Reading a nanobody interface with a DNA polymerase beta domain

The surface this nanobody covers has a hydrophobic patch, where aromatic side chains from a helix lie beside a nonpolar stretch of strand, and a border of acidic residues and arginines. It belongs to a DNA polymerase beta domain protein region from Geminocystaceae.

Target sequence: MSNELYYVQKGMKINYHQNRNINPIIQERLGVSWENIVSFCQHFKIKELALFGSILRDDFSVNSDVDFLITLSSDTNLNWTYFQLMEEELRNMINREIDIIFKENLEKSANWIRKKEILSTAEVIYES

Starting nanobody: QVQLQESGGGLVQPGGSLRLSCAASGFTSRDKYDSWVRQAPGEGREWVSDIYIVGGLTFYADSVKGRFTIARDNVKNTLYLLMDSLKSDDTAVYYCARKSHAVPNQFEAYTHWGQGTQVTVSS

Predicted starting complex, target first:
């Protein structure tokens, strides 16, 4: 791990590490550098990382969880150890409580109202 | 405060099946996992299975994998454990429990516990 992981805490270095495809307000709410997001996603072979829920709305607060919708690469074996590590690293990186939904599992859900709401509002922040 | 109540235990022969239920009442916004934990006579507690409430992912201890199925009915706020191919080693008091993080055997981190239901596998 490089010391560059700490530069996010001193305010965004927009011109150096900003992903131009991420809403600046969302990037600020996340409080982590684009490089940290890329490194995390590469480490866990994430194909697509999206946000949903209150982080995308005006009712987001200091006590809000951050909700992630994750697509893994097709050759990734999701097991208990892998999920435990992913959840812990993401929570520590974000420094907030988090919720993780895997898109493949959501698409199998019988709760079509929740599925439609999440899929129609999710905002992709990383694609491999 | 959340209250958890297990039911469905009983006496069953080896190879038999049981379905445990855990009704939850009350409210909590911070628990992210529903869990089954068991305790055999004279033994410590053993984590059995988790279900991640938001995402629906399920996890099993090696001792029960392929034989037990955890499921949750979000409308009824009810947790289930379907137990198949029961063995004498499965005899225990089964507890439903809740926790915030993926820490299966760190029982001090569990936030809520039921009273338990007895499962006895005996021929």
């Amino acid at each position: 791990m490089s010391n560059e992981l700490y530069y996010v805490q001193k305010g965004m270095k927009i011109n150096y590490h900003q992903n131009r495809n991420i809403n600046p307000i969302i990037q600020e709410r996340l409080g982590v550098s684009w490089e940290n997001i890329v490194s995390f996603c590469q480490h866990f072979k994430i194909k697509e990382l999206a946000l949903f829920g209150s982080i995308l709305r005006d009712d987001f607060s200091v006590n809000s969880d951050v909700d992630f919708l994750i697509t893994l690469s097709s050759d990734t074996n999701l097991n208990w150890t892998y999920f435990q590590l992913m959840e812990e690293e993401l929570r520590n990186m974000i420094n907030r409580e988090i919720d993780i939904i895997f898109k493949e599992n959501l698409e199998k859900s019988a709760n079509w109202i929740r599925k439609k709401e999440i899929l129609s509002t999710a905002e992709v922040i990383y694609e491999s | 405060q959340v209250q958890l109540q297990e039911s469905g235990g009983g006496l069953v022969q080896p190879g038999g099946s049981l379905r445990l239920s855990c009704a939850a009442s009350g409210f909590t916004s911070r628990d992210k996992y529903d869990s089954w934990v068991r305790q055999a006579p004279g033994e410590g507690r053993e984590w059995v299975s988790d279900i991640y409430i938001v995402g629906g992912l399920t996890f099993y201890a090696d001792s029960v994998k392929g034989r037990f199925t955890i499921a949750r009915d979000n409308v009824k706020n009810t947790l289930y454990l379907l137990m198949d191919s029961l063995k004498s080693d499965d005899t225990a008091v089964y507890y439903c429990a809740r926790k915030s993080h993926a820490v299966p055997n760190q029982f001090e981190a569990y936030t809520h516990w039921g009273q338990g239901t007895q499962v006895t596998v005996s021929s």

Every structure and outcome here is computed by a model, with nothing measured in an assay. Residues are numbered sequentially along each chain, without an antibody numbering scheme.

At the start, binder Y33, Y52, L57 and F59 gather around target F83, while binder W47, F59 and P104 meet target W80. Along the border, binder R30 and K32 pair with target aspartates. Each round alters the best design so far, called the reference.

How does Y52R in CDR2 compare with the starting reference? It is predicted to underperform by a wide margin. Binder Y52 rests against target F83 and I100 and hydrogen-bonds to the I100 backbone. With arginine, the model cannot place the nanobody reliably. A flexible, charged side chain is probably a poor substitute for a ring on this nonpolar surface, and Y52 stays.

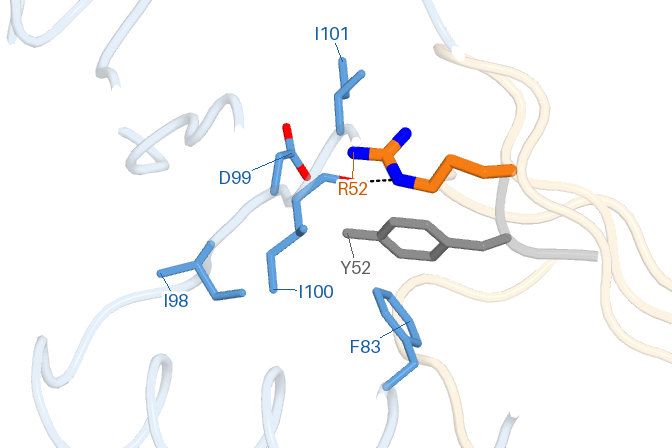
Y52R near target F83 and I100, with the old side chain gray, the new one orange and target residues blue. The close-ups each come from a single predicted structure, whose polar contacts are dashed; the description keeps to bonds found in a majority of the models.

What is the predicted effect of R30W with L57H on binding? Negative, and strongly so. Binder R30 in CDR1 forms a salt bridge with target D65 and a hydrogen bond to the backbone of target N63. Binder L57 in CDR2 nestles against target L78, F83 and F102. The variant has no dependable docked arrangement. Losing the charge, making the leucine site more polar, or both could be responsible, and neither change is kept.

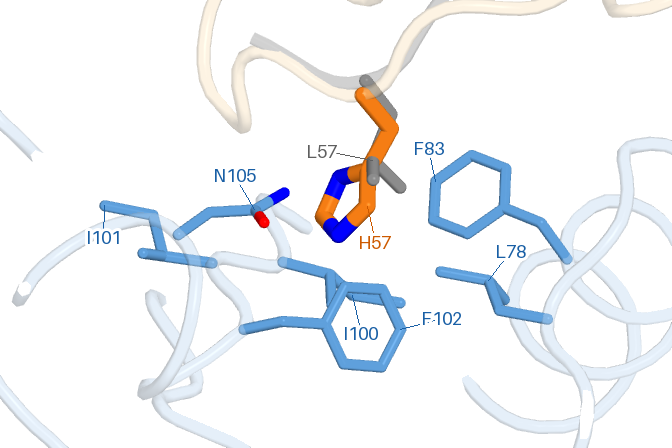
L57H beside target L78, F83 and F102.

True or false: G55S in CDR2 strengthens predicted binding? True, it improves. Binder G55 only grazes target N105, whereas serine sits against target I101. That small addition of contact surface may explain the gain, which comes even though binder R30 loses its salt bridge to target D65 in this model. The G55S design becomes the reference.

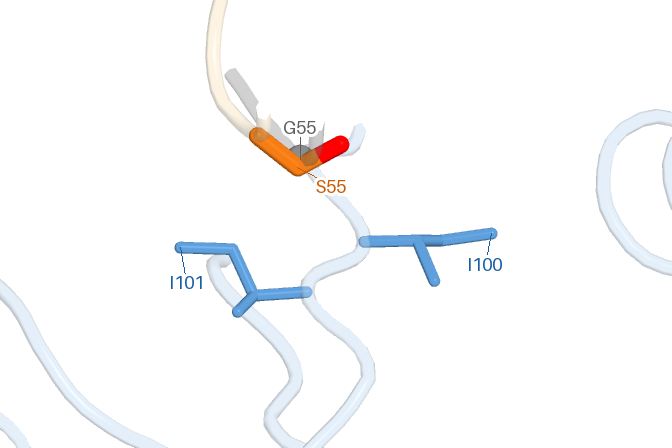
G55S next to target I100 and I101.

Is the variant with K32E and F59M a stronger binder than the reference, or a weaker one? A far weaker one, by prediction. Binder K32 in CDR1 forms salt bridges with target D65 and D99, and binder F59 in CDR2 lies against target W80 and F83. No convincing complex emerges after the changes. Glutamate plausibly repels the aspartates, and methionine gives up aromatic packing, but their effects cannot be separated. Both are dropped.

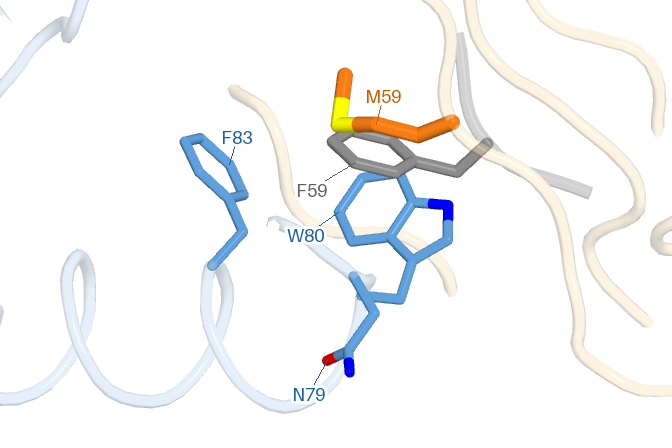
F59M with target N79, W80 and F83.

How does V54S in CDR2, together with S100R in CDR3, measure up? It is expected to underperform the reference. Binder V54 presses against target D99 and I101, and its backbone hydrogen-bonds to target R114. Serine merely brushes these residues. Binder S100 hardly reaches target E87, while arginine lies against target E97 and forms a salt bridge with it. Binder Y52 also gains a hydrogen bond to target D99. The lost valine packing may outweigh these additions, and the reference stands.

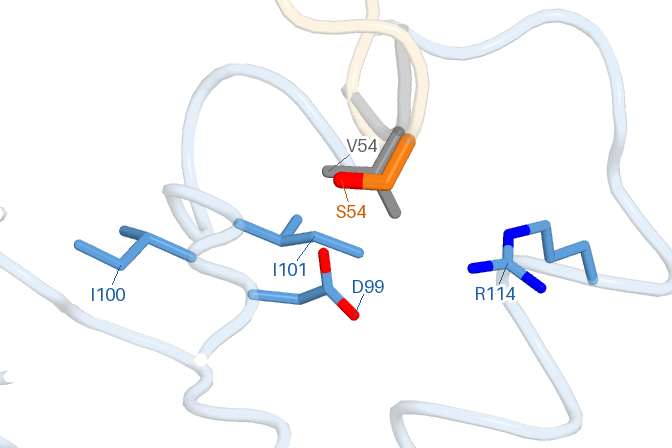
V54S, made alongside S100R, near target D99, I101 and R114.

What does V54S alone do to predicted binding? The effect is sharply negative. Serine keeps the backbone hydrogen bond to target R114 but loses the packing against target D99 and I101. A hydrogen bond gained between binder K32 and the backbone of target I98 does not make up for it, so valine stays. Since the pair in the previous round suffers less, S100R appears to soften the damage.

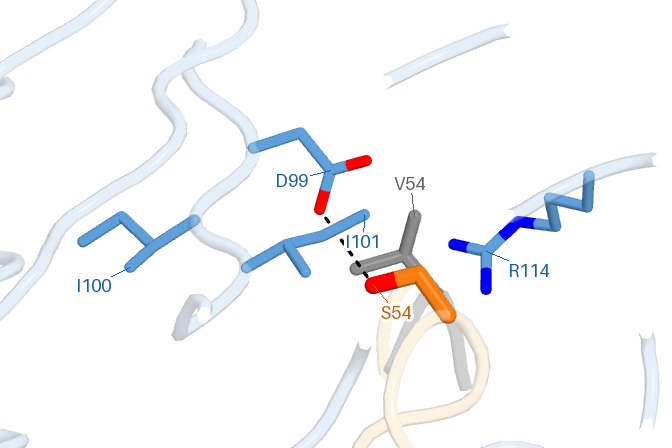
V54S on its own, with target D99, I100, I101 and R114.

True or false: L57N tightens binding? False; modelled binding gets much weaker. Leucine's fit against target L78, F83 and F102 gives way to a complex the model cannot settle on. Asparagine is similar in size but polar, which suggests that this site needs hydrophobic character as well as bulk. L57 is retained.

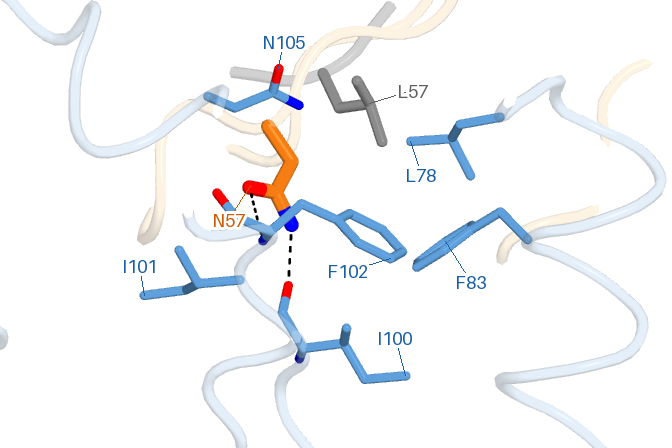
L57N among target L78, F83 and F102.

Which describes T28D in CDR1, stronger or weaker than the reference? Neither; it is predicted to bind about equally. Neither threonine nor aspartate makes a lasting contact with the target, so the added charge probably has little to act on. The change is not carried forward.

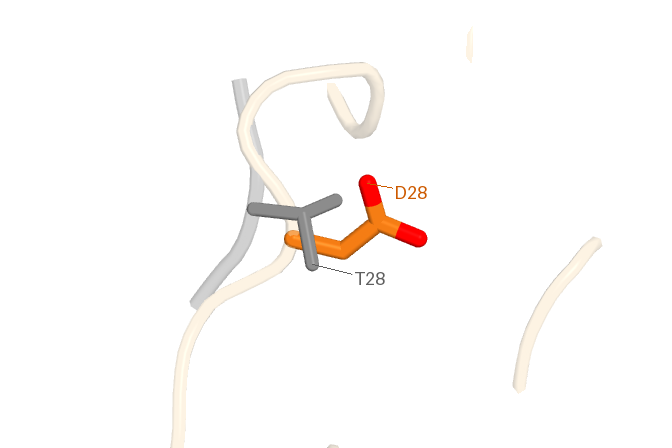
T28D, with no target residue close enough to be drawn.

How do S100K and Q106N, both in CDR3, fare against the reference? Together they are predicted to outperform it. Binder S100 skims target E87, and lysine lightly touches both E87 and E97 on the target. Binder position 106 has no steady contact before or after. A positive charge near two glutamates may help, but the contacts are faint and neither change is tested alone. Both join G55S in the new reference.

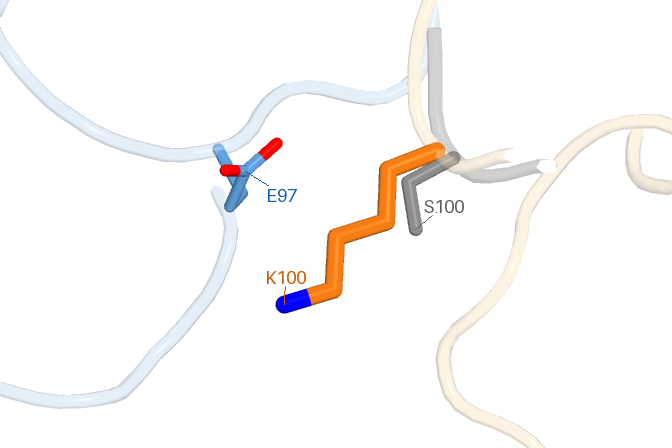
S100K near target E97.

How does A102G in CDR3 affect computed binding? Negatively. Binder A102 fits against target W80, F83, Q84 and E87. Glycine preserves the backbone hydrogen bond to target Q84 but loses that packing, although binder S55 picks up contact with target I101. The methyl group seems to fill useful space, and glycine may also loosen the loop. Alanine stays.

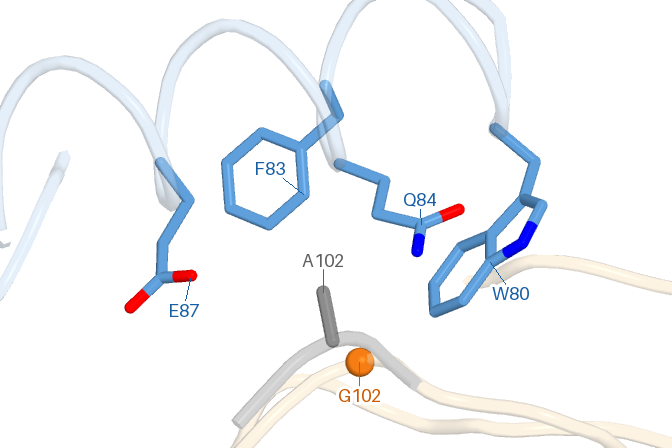
A102G facing target W80, F83, Q84 and E87.

True or false: H101Y in CDR3 strengthens binding? False; predicted binding weakens. Histidine and tyrosine both lean on target R91 and hydrogen-bond to target E97, so the contacts do not explain the difference. The reference keeps H101.

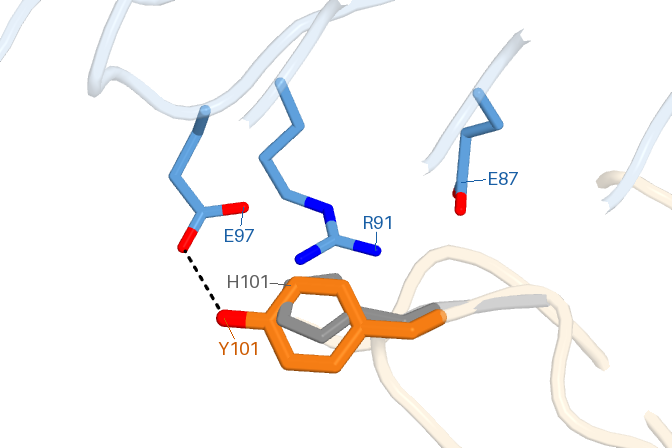
H101Y with target E87, R91 and E97.

Does V54E make a stronger binder or a weaker one? A much weaker one, in the model. Glutamate forms a salt bridge with target R114, replacing valine's backbone hydrogen bond to that residue and its packing against target D99 and I101. Binder Y52 loses contact with target F83 and gains a hydrogen bond to target D99, while binder S55 and H101 gain packing against target I101 and E97, respectively. As with serine, lost nonpolar contact is a likely cost, perhaps compounded here by repulsion from target D99. The change is discarded.

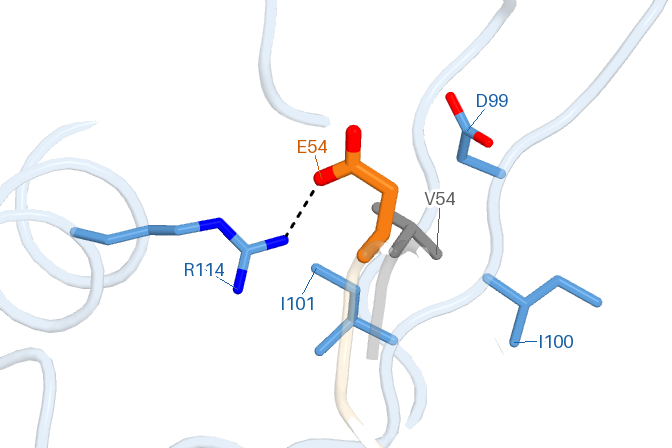
V54E beside target D99, I101 and R114.

How does the CDR1 pair R30Y and Y33D compare with the reference? It is predicted to fall far short. In the current reference, binder R30 again has its salt bridge to target D65, and binder Y33 touches target F83. The variant's placement is too uncertain to read contacts from. Removing a charge pair could hurt, as could putting an acid against an aromatic ring, and this round does not distinguish them. Neither change is kept.

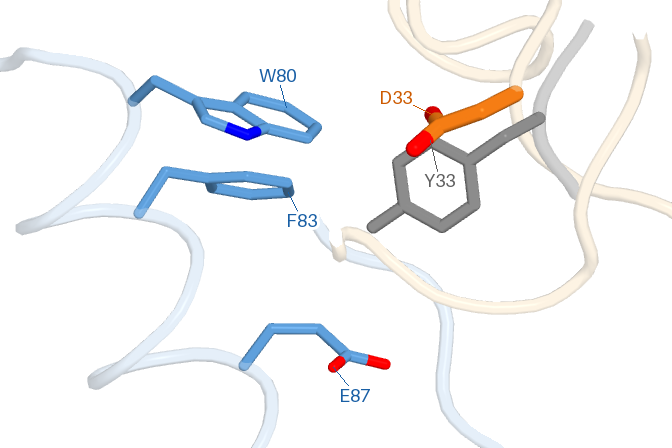
Y33D near target W80, F83 and E87.

What is the expected effect of F59R on binding? Strongly negative. Phenylalanine spans target N79, W80 and F83, whereas arginine retains only W80. Binder W47 and P104 also lose target W80, which binder Y33 and L57 now contact, and binder A102 loses target F83. The ring therefore seems to help organize the surrounding hydrophobic cluster. F59 remains.

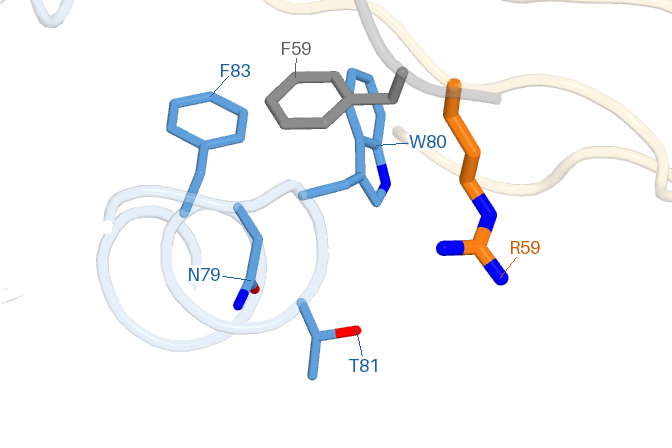
F59R alongside target N79, W80 and F83.

True or false: I53L in CDR2 strengthens binding? True, predicted binding improves. Neither side chain is in steady contact with the target, though binder A102 gains a backbone hydrogen bond to target E87. An indirect adjustment of the loops is possible, but the contacts do not establish a cause. I53L is carried forward.

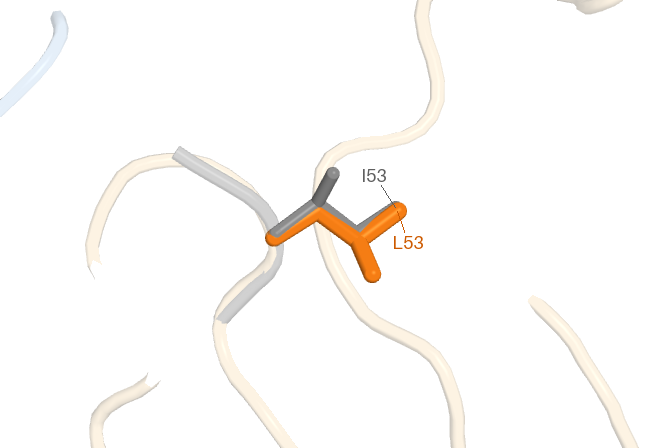
I53L, with no target residue near enough to appear.

The best design overall combines I53L, G55S, S100K and Q106N. It is predicted to bind far better than the starting nanobody, and its interface is modelled with confidence.

Final nanobody: QVQLQESGGGLVQPGGSLRLSCAASGFTSRDKYDSWVRQAPGEGREWVSDIYLVSGLTFYADSVKGRFTIARDNVKNTLYLLMDSLKSDDTAVYYCARKKHAVPNNFEAYTHWGQGTQVTVSS

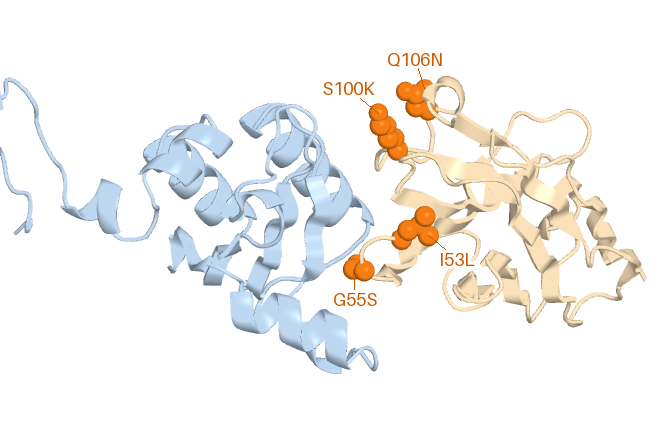
The whole final complex, with the target pale blue, the binder pale orange and side chains that differ from the start as orange spheres.

Against this target, the predictions favor a binder that covers target W80, F83 and the neighboring strand with nonpolar side chains. On the binder, that means aromatic rings at 52 and 59, valine at 54, leucine at 57 and a small alanine at 102. Binder Y33, W47 and P104 complete the cluster, though none is tested alone. At the border, the predictions prefer histidine to tyrosine at binder 101 and are consistent with positive charges at binder 30, 32 and 100 facing the target's acids.

The predicted gains come at positions with little or no initial contact: serine at binder 55, leucine at 53, and lysine at 100 together with asparagine at 106. The changes to avoid are those that strip away hydrophobic packing or replace it with polar or charged groups, even when a new salt bridge forms in exchange.